Fitting a minibinder to a lipocalin-like protein from Xenorhabdus

A surface that mixes oily and charged groups poses two problems at once. A binder must cover the hydrophobic side chains closely, and it must offer a partner to any polar group it takes away from water. The site studied here, on a lipocalin-like domain-containing protein from Xenorhabdus, was such a surface, with aromatic and aliphatic residues on its strands and a mixture of prolines, polar groups and charges in its loops.

The target sequence was: MKKRLTVGVLALSFCGYGLAGTNIKNDIIGIWAMTPLETGRANVVEFKENNVTYLYPFTCLRNGKKVISGTYYNGVTYDNEMERSTYSISNDVISITFNGEKKPYILLRFKGVEKQRGKTILKLSEVYGPIIGSTKTEFSYTKTDKIQPLCAQFFDN

The starting binder, a helical miniprotein of 93 residues, was: SEATAKIKGVFFLQGLYALPAITQEQQIALLQAVANGVTSEEQFEKLESILNKAYELYKERHPEASEEQKEDVKKHKDELIAFFRKTLEEALQ

Here is the predicted structure of the unmutated complex.
């Protein structure tokens, strides 16, 4: 069994982020698609400038050759009535609260943003959420222009 | 709202799927129920049984979890079961 070490260019991406929490907001604006986990978890998150966020809990499931993902099993289609959420940032923690609720549902720790060869990668870890058995799991998100899960990567492995 | 309850249900199921005791057929059945609702008492009882067994497995596989963490997981399980019961009641009215 052979393992190859890949040395990335990480230092350039982090130079401005460790100094001020206010820069985190500028760095997270946009649409971000999670690199699928072994369980098929492949969420998409959108952070907007007006402190609005949308969470799209996609799951990549293999049923024969079909990808099963989205908020609901019956399709992959994004529903136009996605629930609005708000976010706030305190230090390196992003708190996400569903509209009409008082307590955050999800707390995410900002780990950094990496830029390489036309891709922008956001690194987050979960501080708090409804995910059973989760411990400080780090998630990688690729910046994109579409609400679309990266399920092709899941099936290639 | 209903949309929020569905989204929370999917997030909870994503965590639950990390437990190897849930078969792919059970995963699909649970996700179908979140998406389409529950339409029979038999379906509800089957899904409730799956979720309750998964919670017991969670506790077995995570002895390091605090009592607060276990209670929070149970709360999310119970909320999903309640969502399923609500959709069943609507289907039978």
């Amino acid at each position: 069994m052979k393992k190859r070490l890949t040395v990335g260019v990480l230092a350039l991406s982090f130079c401005g982020y460790g100094l001020a929490g206010t820069n985190i907001k500028n760095d997270i604006i946009g649409i971000w698609a999670m690199t699928p986990l072994e369980t098929g978890r492949a969420n998409v998150v959108e952070f907007k400038e007006n402190n609005v966020t949308y969470l799209y809990p996609f799951t990549c499931l293999r049923n024969g050759k079909k990808v099963i993902s989205g908020t609901y099993y019956n399709g992959v289609t994004y529903d136009n009535e996605m629930e609005r959420s708000t976010y706030s940032i305190s230090n390196d923690v992003i708190s996400i609260t569903f509209n009409g609720e008082k307590k955050p549902y999800i707390l995410l720790r900002f780990k950094g943003v990496e830029k390489q060869r036309g891709k922008t990668i956001l690194k987050l870890s979960e501080v708090y959420g409804p995910i059973i058995g989760s411990t400080k799991t780090e998630f990688s998100y690729t910046k994109t222009d579409k609400i679309q899960p990266l399920c092709a990567q899941f099936f290639d492995n | 709202s209903e949309a929020t309850a569905k989204i929370k249900g999917v997030f909870f199921l994503q965590g639950l799927y990390a437990l190897p005791a849930i078969t792919q057929e059970q995963q699909i059945a649970l996700l179908q129920a979140v998406a389409n609702g529950v339409t029979s008492e038999e379906q509800f009882e089957k899904l409730e049984s799956i979720l309750n067994k998964a919670y017991e497995l969670y506790k077995e596989r995570h002895p390091e979890a605090s009592e607060e963490q276990k209670e929070d997981v149970k709360k999310h399980k119970d909320e999903l079961i309640a969502f399923f019961r609500k959709t069943l009641e609507e289907a039978l009215q």

All structures and changes in binding described here were predicted by computation, and none was observed experimentally. Each mutant was made from the working design, the best one up to that point, and compared with it.

The first mutant combined T4F and K6L in the binder's first helix. Thr4 had hydrogen-bonded to the target's Glu83 and rested against its Phe98, while Lys6 had lain against the target's Tyr72. The mutant was a far poorer predicted binder, and no reliable bound structure emerged. Phenylalanine cannot replace a hydroxyl as a partner for glutamate, and leucine removed a positive charge, but either edit could have been responsible.

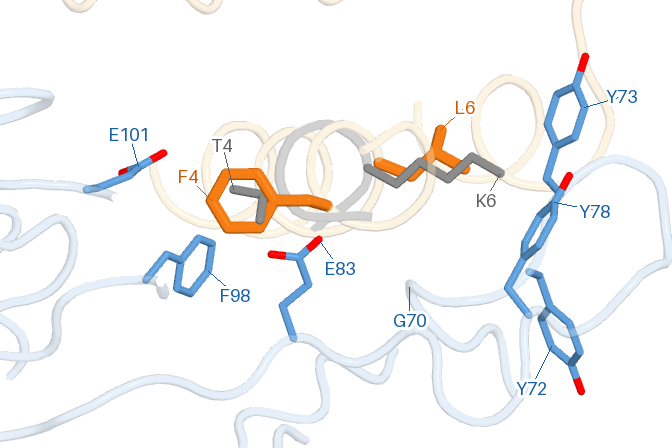
The T4F and K6L edits near the target's Tyr72, Glu83, Phe98 and Glu101, with old side chains in gray, new ones in orange and target residues in blue. Here and below, any dashes link polar atoms that lie close in one sampled model; the text counts only contacts that most of the models share.

The edit Q14D fell further along the same helix. Gln14 had lain against the target's Arg41 and hydrogen-bonded to Asn43, Thr59 and the backbone of Phe58. The change was predicted to impair binding severely, leaving the binder's position uncertain. Although aspartate might seem a natural partner for an arginine, it is shorter than glutamine and its side chain cannot donate hydrogen bonds. It probably could not satisfy this polar cluster.

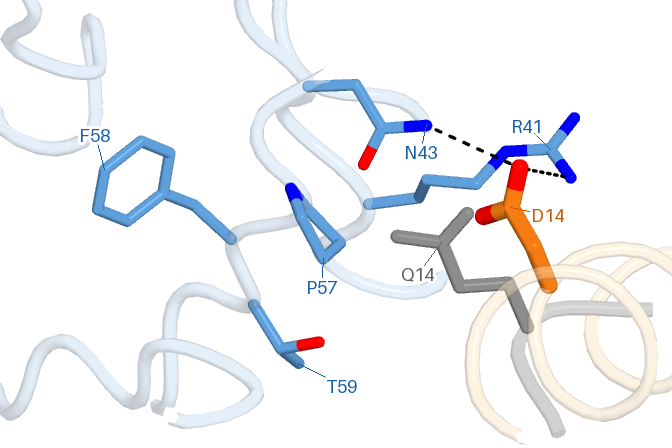
Q14D beside the target's Arg41, Asn43, Phe58 and Thr59.

K8G removed a side chain altogether. The binder's Lys8 had packed against the target's Phe98 and Tyr105, formed a salt bridge with Glu101 and made a backbone hydrogen bond with Tyr105. The modelled interaction got weaker. Glycine only grazed Phe98, and the binder shifted, so that Ser1 and Thr4 lost their hydrogen bonds to the target's Glu83 and Phe12 left the target's Ile132. Lysine apparently served twice, covering the rings with its hydrocarbon stem and meeting the acid with its tip. Glycine may also have loosened the helix.

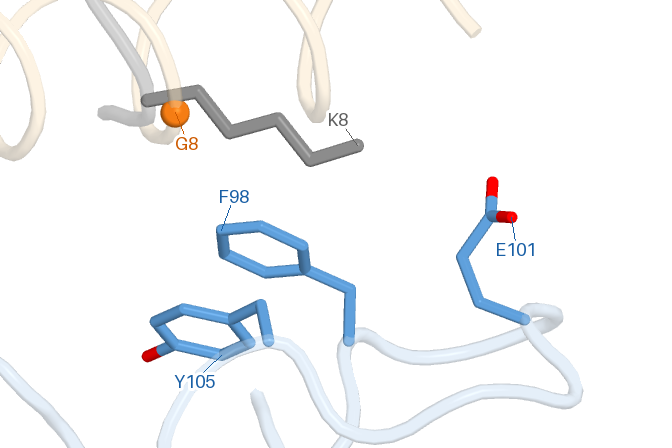
K8G with the target's Phe98, Glu101 and Tyr105.

In the binder's second helix, A35K lengthened a small residue that had touched the target's Tyr72. The edit was predicted to be harmless, but brought no gain. Lys35 made no lasting contact with the target, which suggested that the alanine's contact was dispensable and that the lysine could turn toward water. Ala35 was retained.

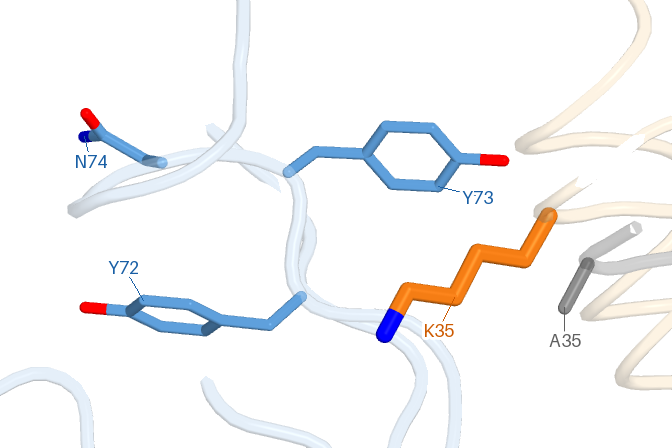
A35K near the target's Tyr72, Tyr73 and Asn74.

The next mutant paired K8E with L31F. The first edit reversed the charge of the lysine that met the target's Phe98, Tyr105 and Glu101, and the second enlarged a leucine in the second helix that had packed against the target's Ile68. The pair scored far below the working design in predicted binding and yielded no trustworthy complex. Repulsion between the new glutamate and Glu101 was a plausible cause, though crowding by the phenylalanine could not be excluded.

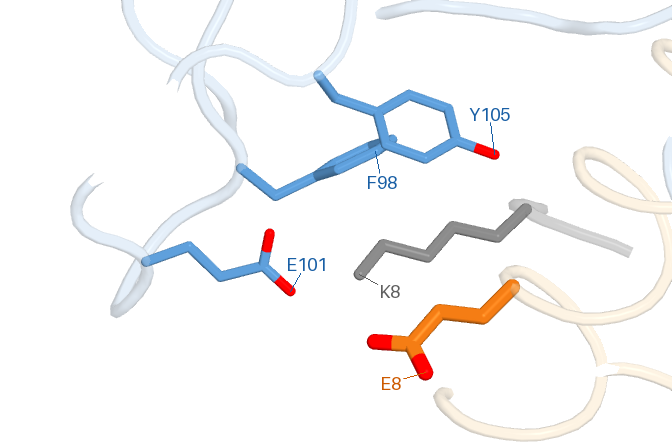
K8E near the target's Phe98, Glu101 and Tyr105, with the mutant laid onto the earlier design's pose.

T4R replaced the binder threonine that hydrogen-bonded to the target's Glu83 and touched Phe98. This mutant was a better predicted binder and became the working design. Arg4 packed against both residues, formed salt bridges with Glu83 and Glu101, and hydrogen-bonded to the backbone of the target's Asn99. Elsewhere, the binder's Ile7 gained contact with Glu83, and its Leu31 with the target's Leu61. Arginine's length and broad, positively charged tip probably let it join acidic groups that threonine could not span.

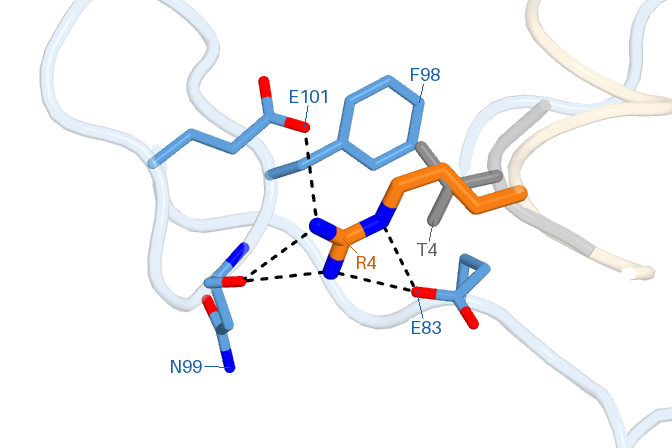
T4R among the target's Glu83, Phe98, Asn99 and Glu101.

With Arg4 in place, Q14L was combined with L31W. The binder's Gln14 still lay against the target's Arg41 and bonded to Asn43, Thr59 and the Phe58 backbone, while Leu31 now packed against the target's Thr59, Leu61 and Tyr72. Together the edits were predicted to be very harmful, and the binder could not be placed with confidence. Leucine offered no side-chain hydrogen bonds, and tryptophan may have been too large for its space. Their separate effects were unknown.

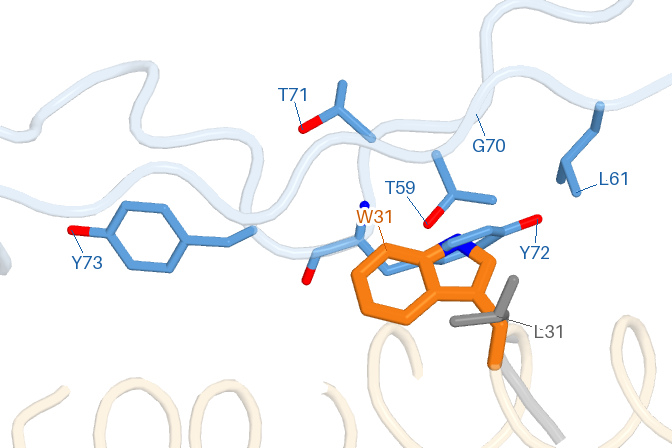
L31W near the target's Thr59, Leu61 and Tyr72, with the mutant laid onto the earlier design's pose.

Another mutant carried K6E and E68A. The binder's Lys6 only brushed the target's Tyr72, and its Glu68, in the fourth helix, had no regular contact with the target. Predicted binding fell sharply, with no dependable bound arrangement. Such sparse contacts did not explain the loss. A new negative charge near the target's acidic loop may have contributed, as may a change within the binder itself.

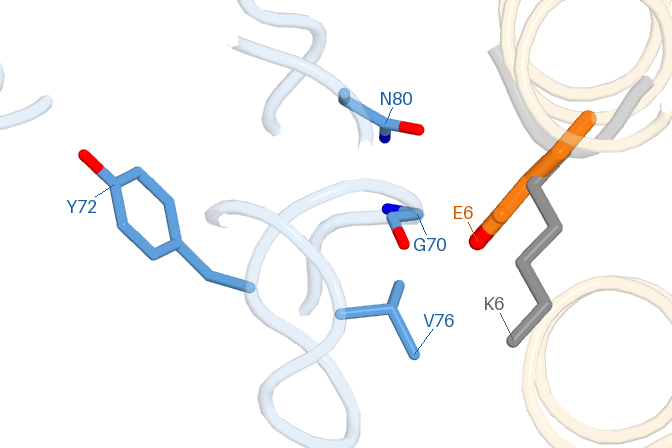
K6E near the target's Tyr72, Val76 and Asn80.

I28V trimmed one carbon from a residue of the second helix that had packed against the target's Leu61. The modelled interaction stayed about the same. Val28 no longer reached the target consistently, and the binder's Leu31 also lost its contact with Leu61. These particular contacts seemed to contribute little, and the working design kept Ile28.

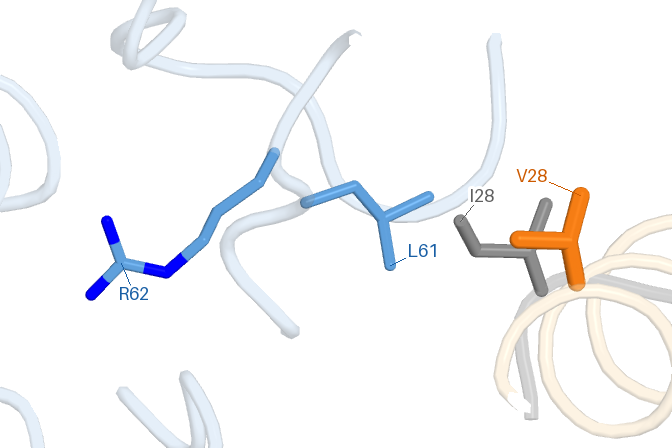
I28V beside the target's Leu61 and Arg62.

R4L exchanged the binder's arginine for a purely hydrophobic residue. Arg4 had packed against the target's Glu83 and Phe98, paired with Glu83 and Glu101, and bonded to the Asn99 backbone. The mutant was a poorer predicted binder. Leu4 preserved the packing but none of the polar bonds. The second helix also changed partners: Ile28 and Gln32 met the target's Tyr73, while Gln24 lost a hydrogen bond to the target's Arg62 backbone and Leu31 left Leu61. The comparison suggested that arginine's advantage lay in its charged tip, since covering the same residues was not enough.

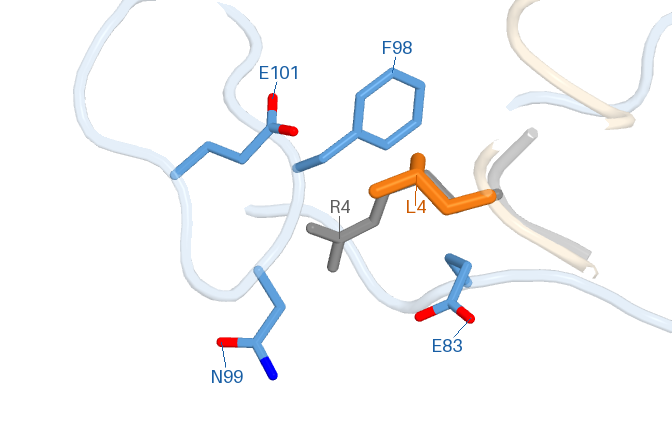
R4L among the target's Glu83, Phe98, Asn99 and Glu101.

E2R and Q27L were then introduced together, in the first and second helices of the binder. Neither Glu2 nor Gln27 had made steady contact with the target. The pair was predicted to improve binding greatly, and both edits entered the working design. Leu27 packed against the target's Leu61, which Leu31 ceased to pack against, whereas Arg2 only skimmed the target's Glu81. Burial of one leucine against another was an attractive explanation, but a more favorable charge near the acidic loop could also have helped.

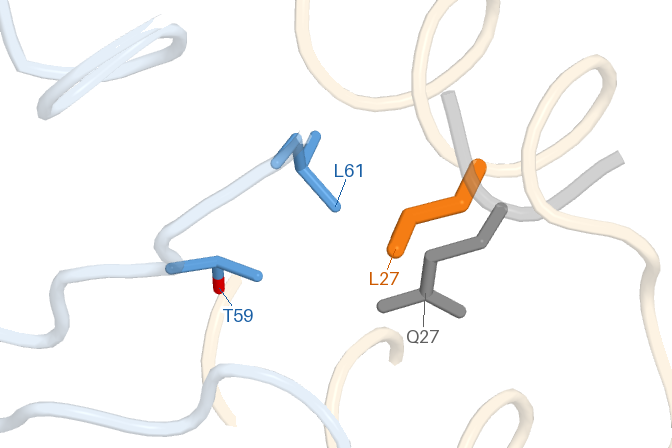
Q27L next to the target's Thr59 and Leu61.

The following mutant combined the reversion R2E with V10T. The binder's Arg2 had made only that glancing contact with Glu81, and Val10 had packed against the target's Pro57 and Tyr72. It scored about level with the working design in predicted binding and was not adopted. Glu2 had no stable partner, while Thr10, similar in shape to valine, kept Pro57 but lost Tyr72. Unless the two edits had offset each other, Arg2 was dispensable, which pointed to Leu27 as the likelier source of the preceding gain.

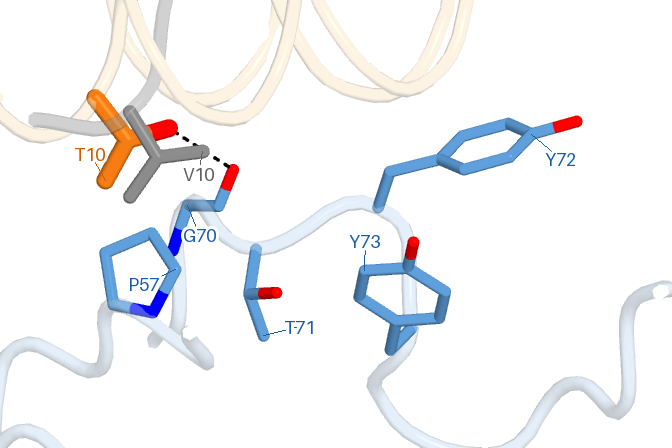
V10T near the target's Pro57 and Tyr72.

Q14M put a flexible, nonpolar side chain in place of the binder glutamine that touched the target's Arg41 and bonded to Asn43, Thr59 and the Phe58 backbone. The edit was predicted to be harmful. Met14 packed against the target's Thr39, Arg41 and Thr59 but made no hydrogen bonds. The binder's Ser1 and Phe11 gained contacts with the target's Met82 and Asn43, respectively, while Arg4 lost both its packing and its salt bridge with Glu83. As with aspartate, the likely shortcoming was the absence of a neutral amide able both to donate and to accept hydrogen bonds.

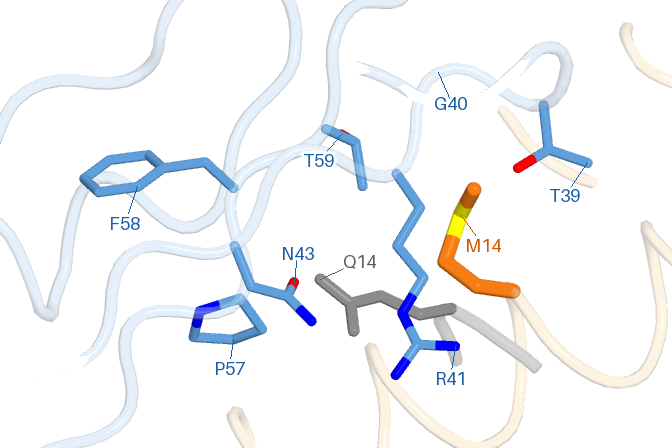
Q14M among the target's Thr39, Arg41, Asn43, Phe58 and Thr59.

At the binder's amino terminus, S1K replaced a serine that by then scarcely reached the target's Glu83. Predicted binding was essentially unchanged, and Ser1 stayed. Lys1 found no steady partner, perhaps because the end of the chain was too mobile. Simply adding a positive charge near an acid did not produce a salt bridge.

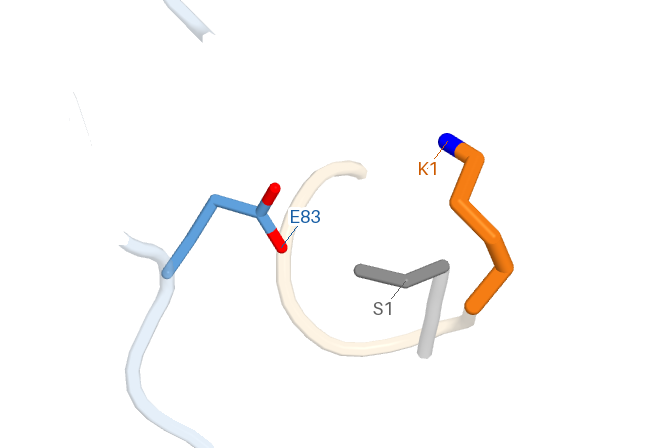
S1K and the target's Glu83.

F11W and A18V enlarged two residues of the binder's first helix. Phe11 had sat among the target's Leu55, Pro57, Tyr105, Ile106 and Pro130, and Ala18 had lightly touched the target's Thr39. The modelled interaction got much weaker. Trp11 kept the other hydrophobic partners but lost Pro57, Val18 made no persistent contact, and the binder's Arg4 lost its packing and salt bridge with Glu83. The larger ring may have nudged the helix out of place, although valine, which is less suited to helices than alanine, could have shared the blame.

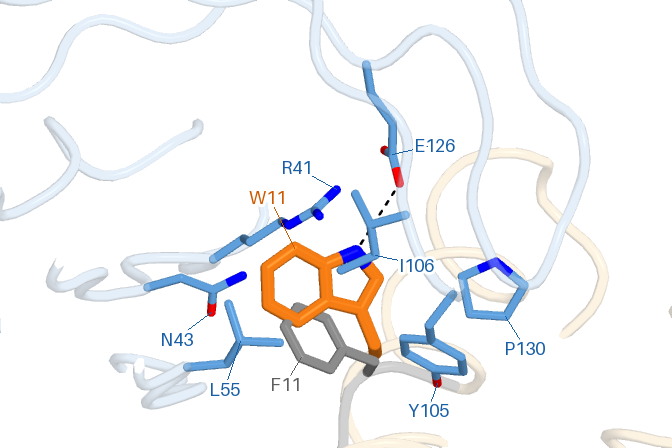
F11W with the target's Leu55, Tyr105, Ile106 and Pro130.

F12L was paired with L31P. The binder's Phe12 had only slight contact with the target's Pro130 and Ile131, and its Leu31 with the target's Thr59 and Leu61. This mutant was a much poorer predicted binder, for which no convincing complex was obtained. Proline lacks the backbone hydrogen that a helix needs and may have distorted the second helix, while the smaller residue at position 12 may have disturbed the binder's own packing. Neither edit was tested alone.

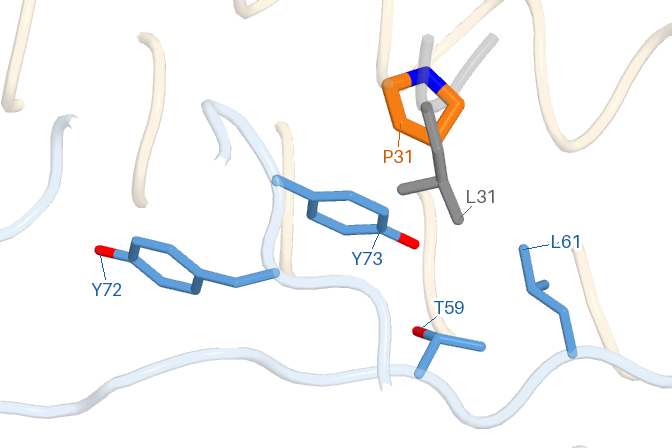
L31P near the target's Thr59, Leu61 and Tyr72.

The best design overall therefore carried E2R, T4R and Q27L. It was a far better predicted binder than the starting design, and its interface was modelled with confidence.

Its sequence was: SRARAKIKGVFFLQGLYALPAITQEQLIALLQAVANGVTSEEQFEKLESILNKAYELYKERHPEASEEQKEDVKKHKDELIAFFRKTLEEALQ

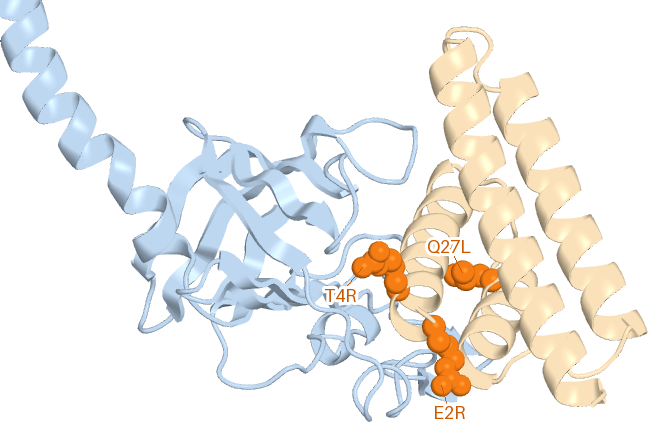
The whole final complex, with the target in pale blue, the binder in pale orange and the side chains that differ from the start as orange spheres.

The predictions favored a binder whose first helix matched each part of the site in turn. Position 4 was best served by arginine, reaching the target's Glu83 and Glu101, and position 8 by lysine, covering Phe98 and Tyr105 while pairing with Glu101. Position 14 called for glutamine's amide beside the target's Asn43, Thr59 and Phe58 backbone. Phenylalanine at position 11 occupied the hydrophobic patch around the target's Leu55, Pro57 and Ile106, and Lys6 formed a salt bridge with the target's Glu81 in the final model, though neither position was varied alone. On the second helix, leucine at position 27 against the target's Leu61 was the most probable source of the largest predicted gain.

The changes tried at binder positions 1, 2, 10, 28 and 35 made little predicted difference. The predictions argued against removing the positive side chains at positions 4 and 8, or replacing Gln14 with an acidic or nonpolar residue. Less certainly, because the evidence came from paired edits, they also disfavored losing Lys6, enlarging Phe11 and putting an aromatic ring or proline at position 31.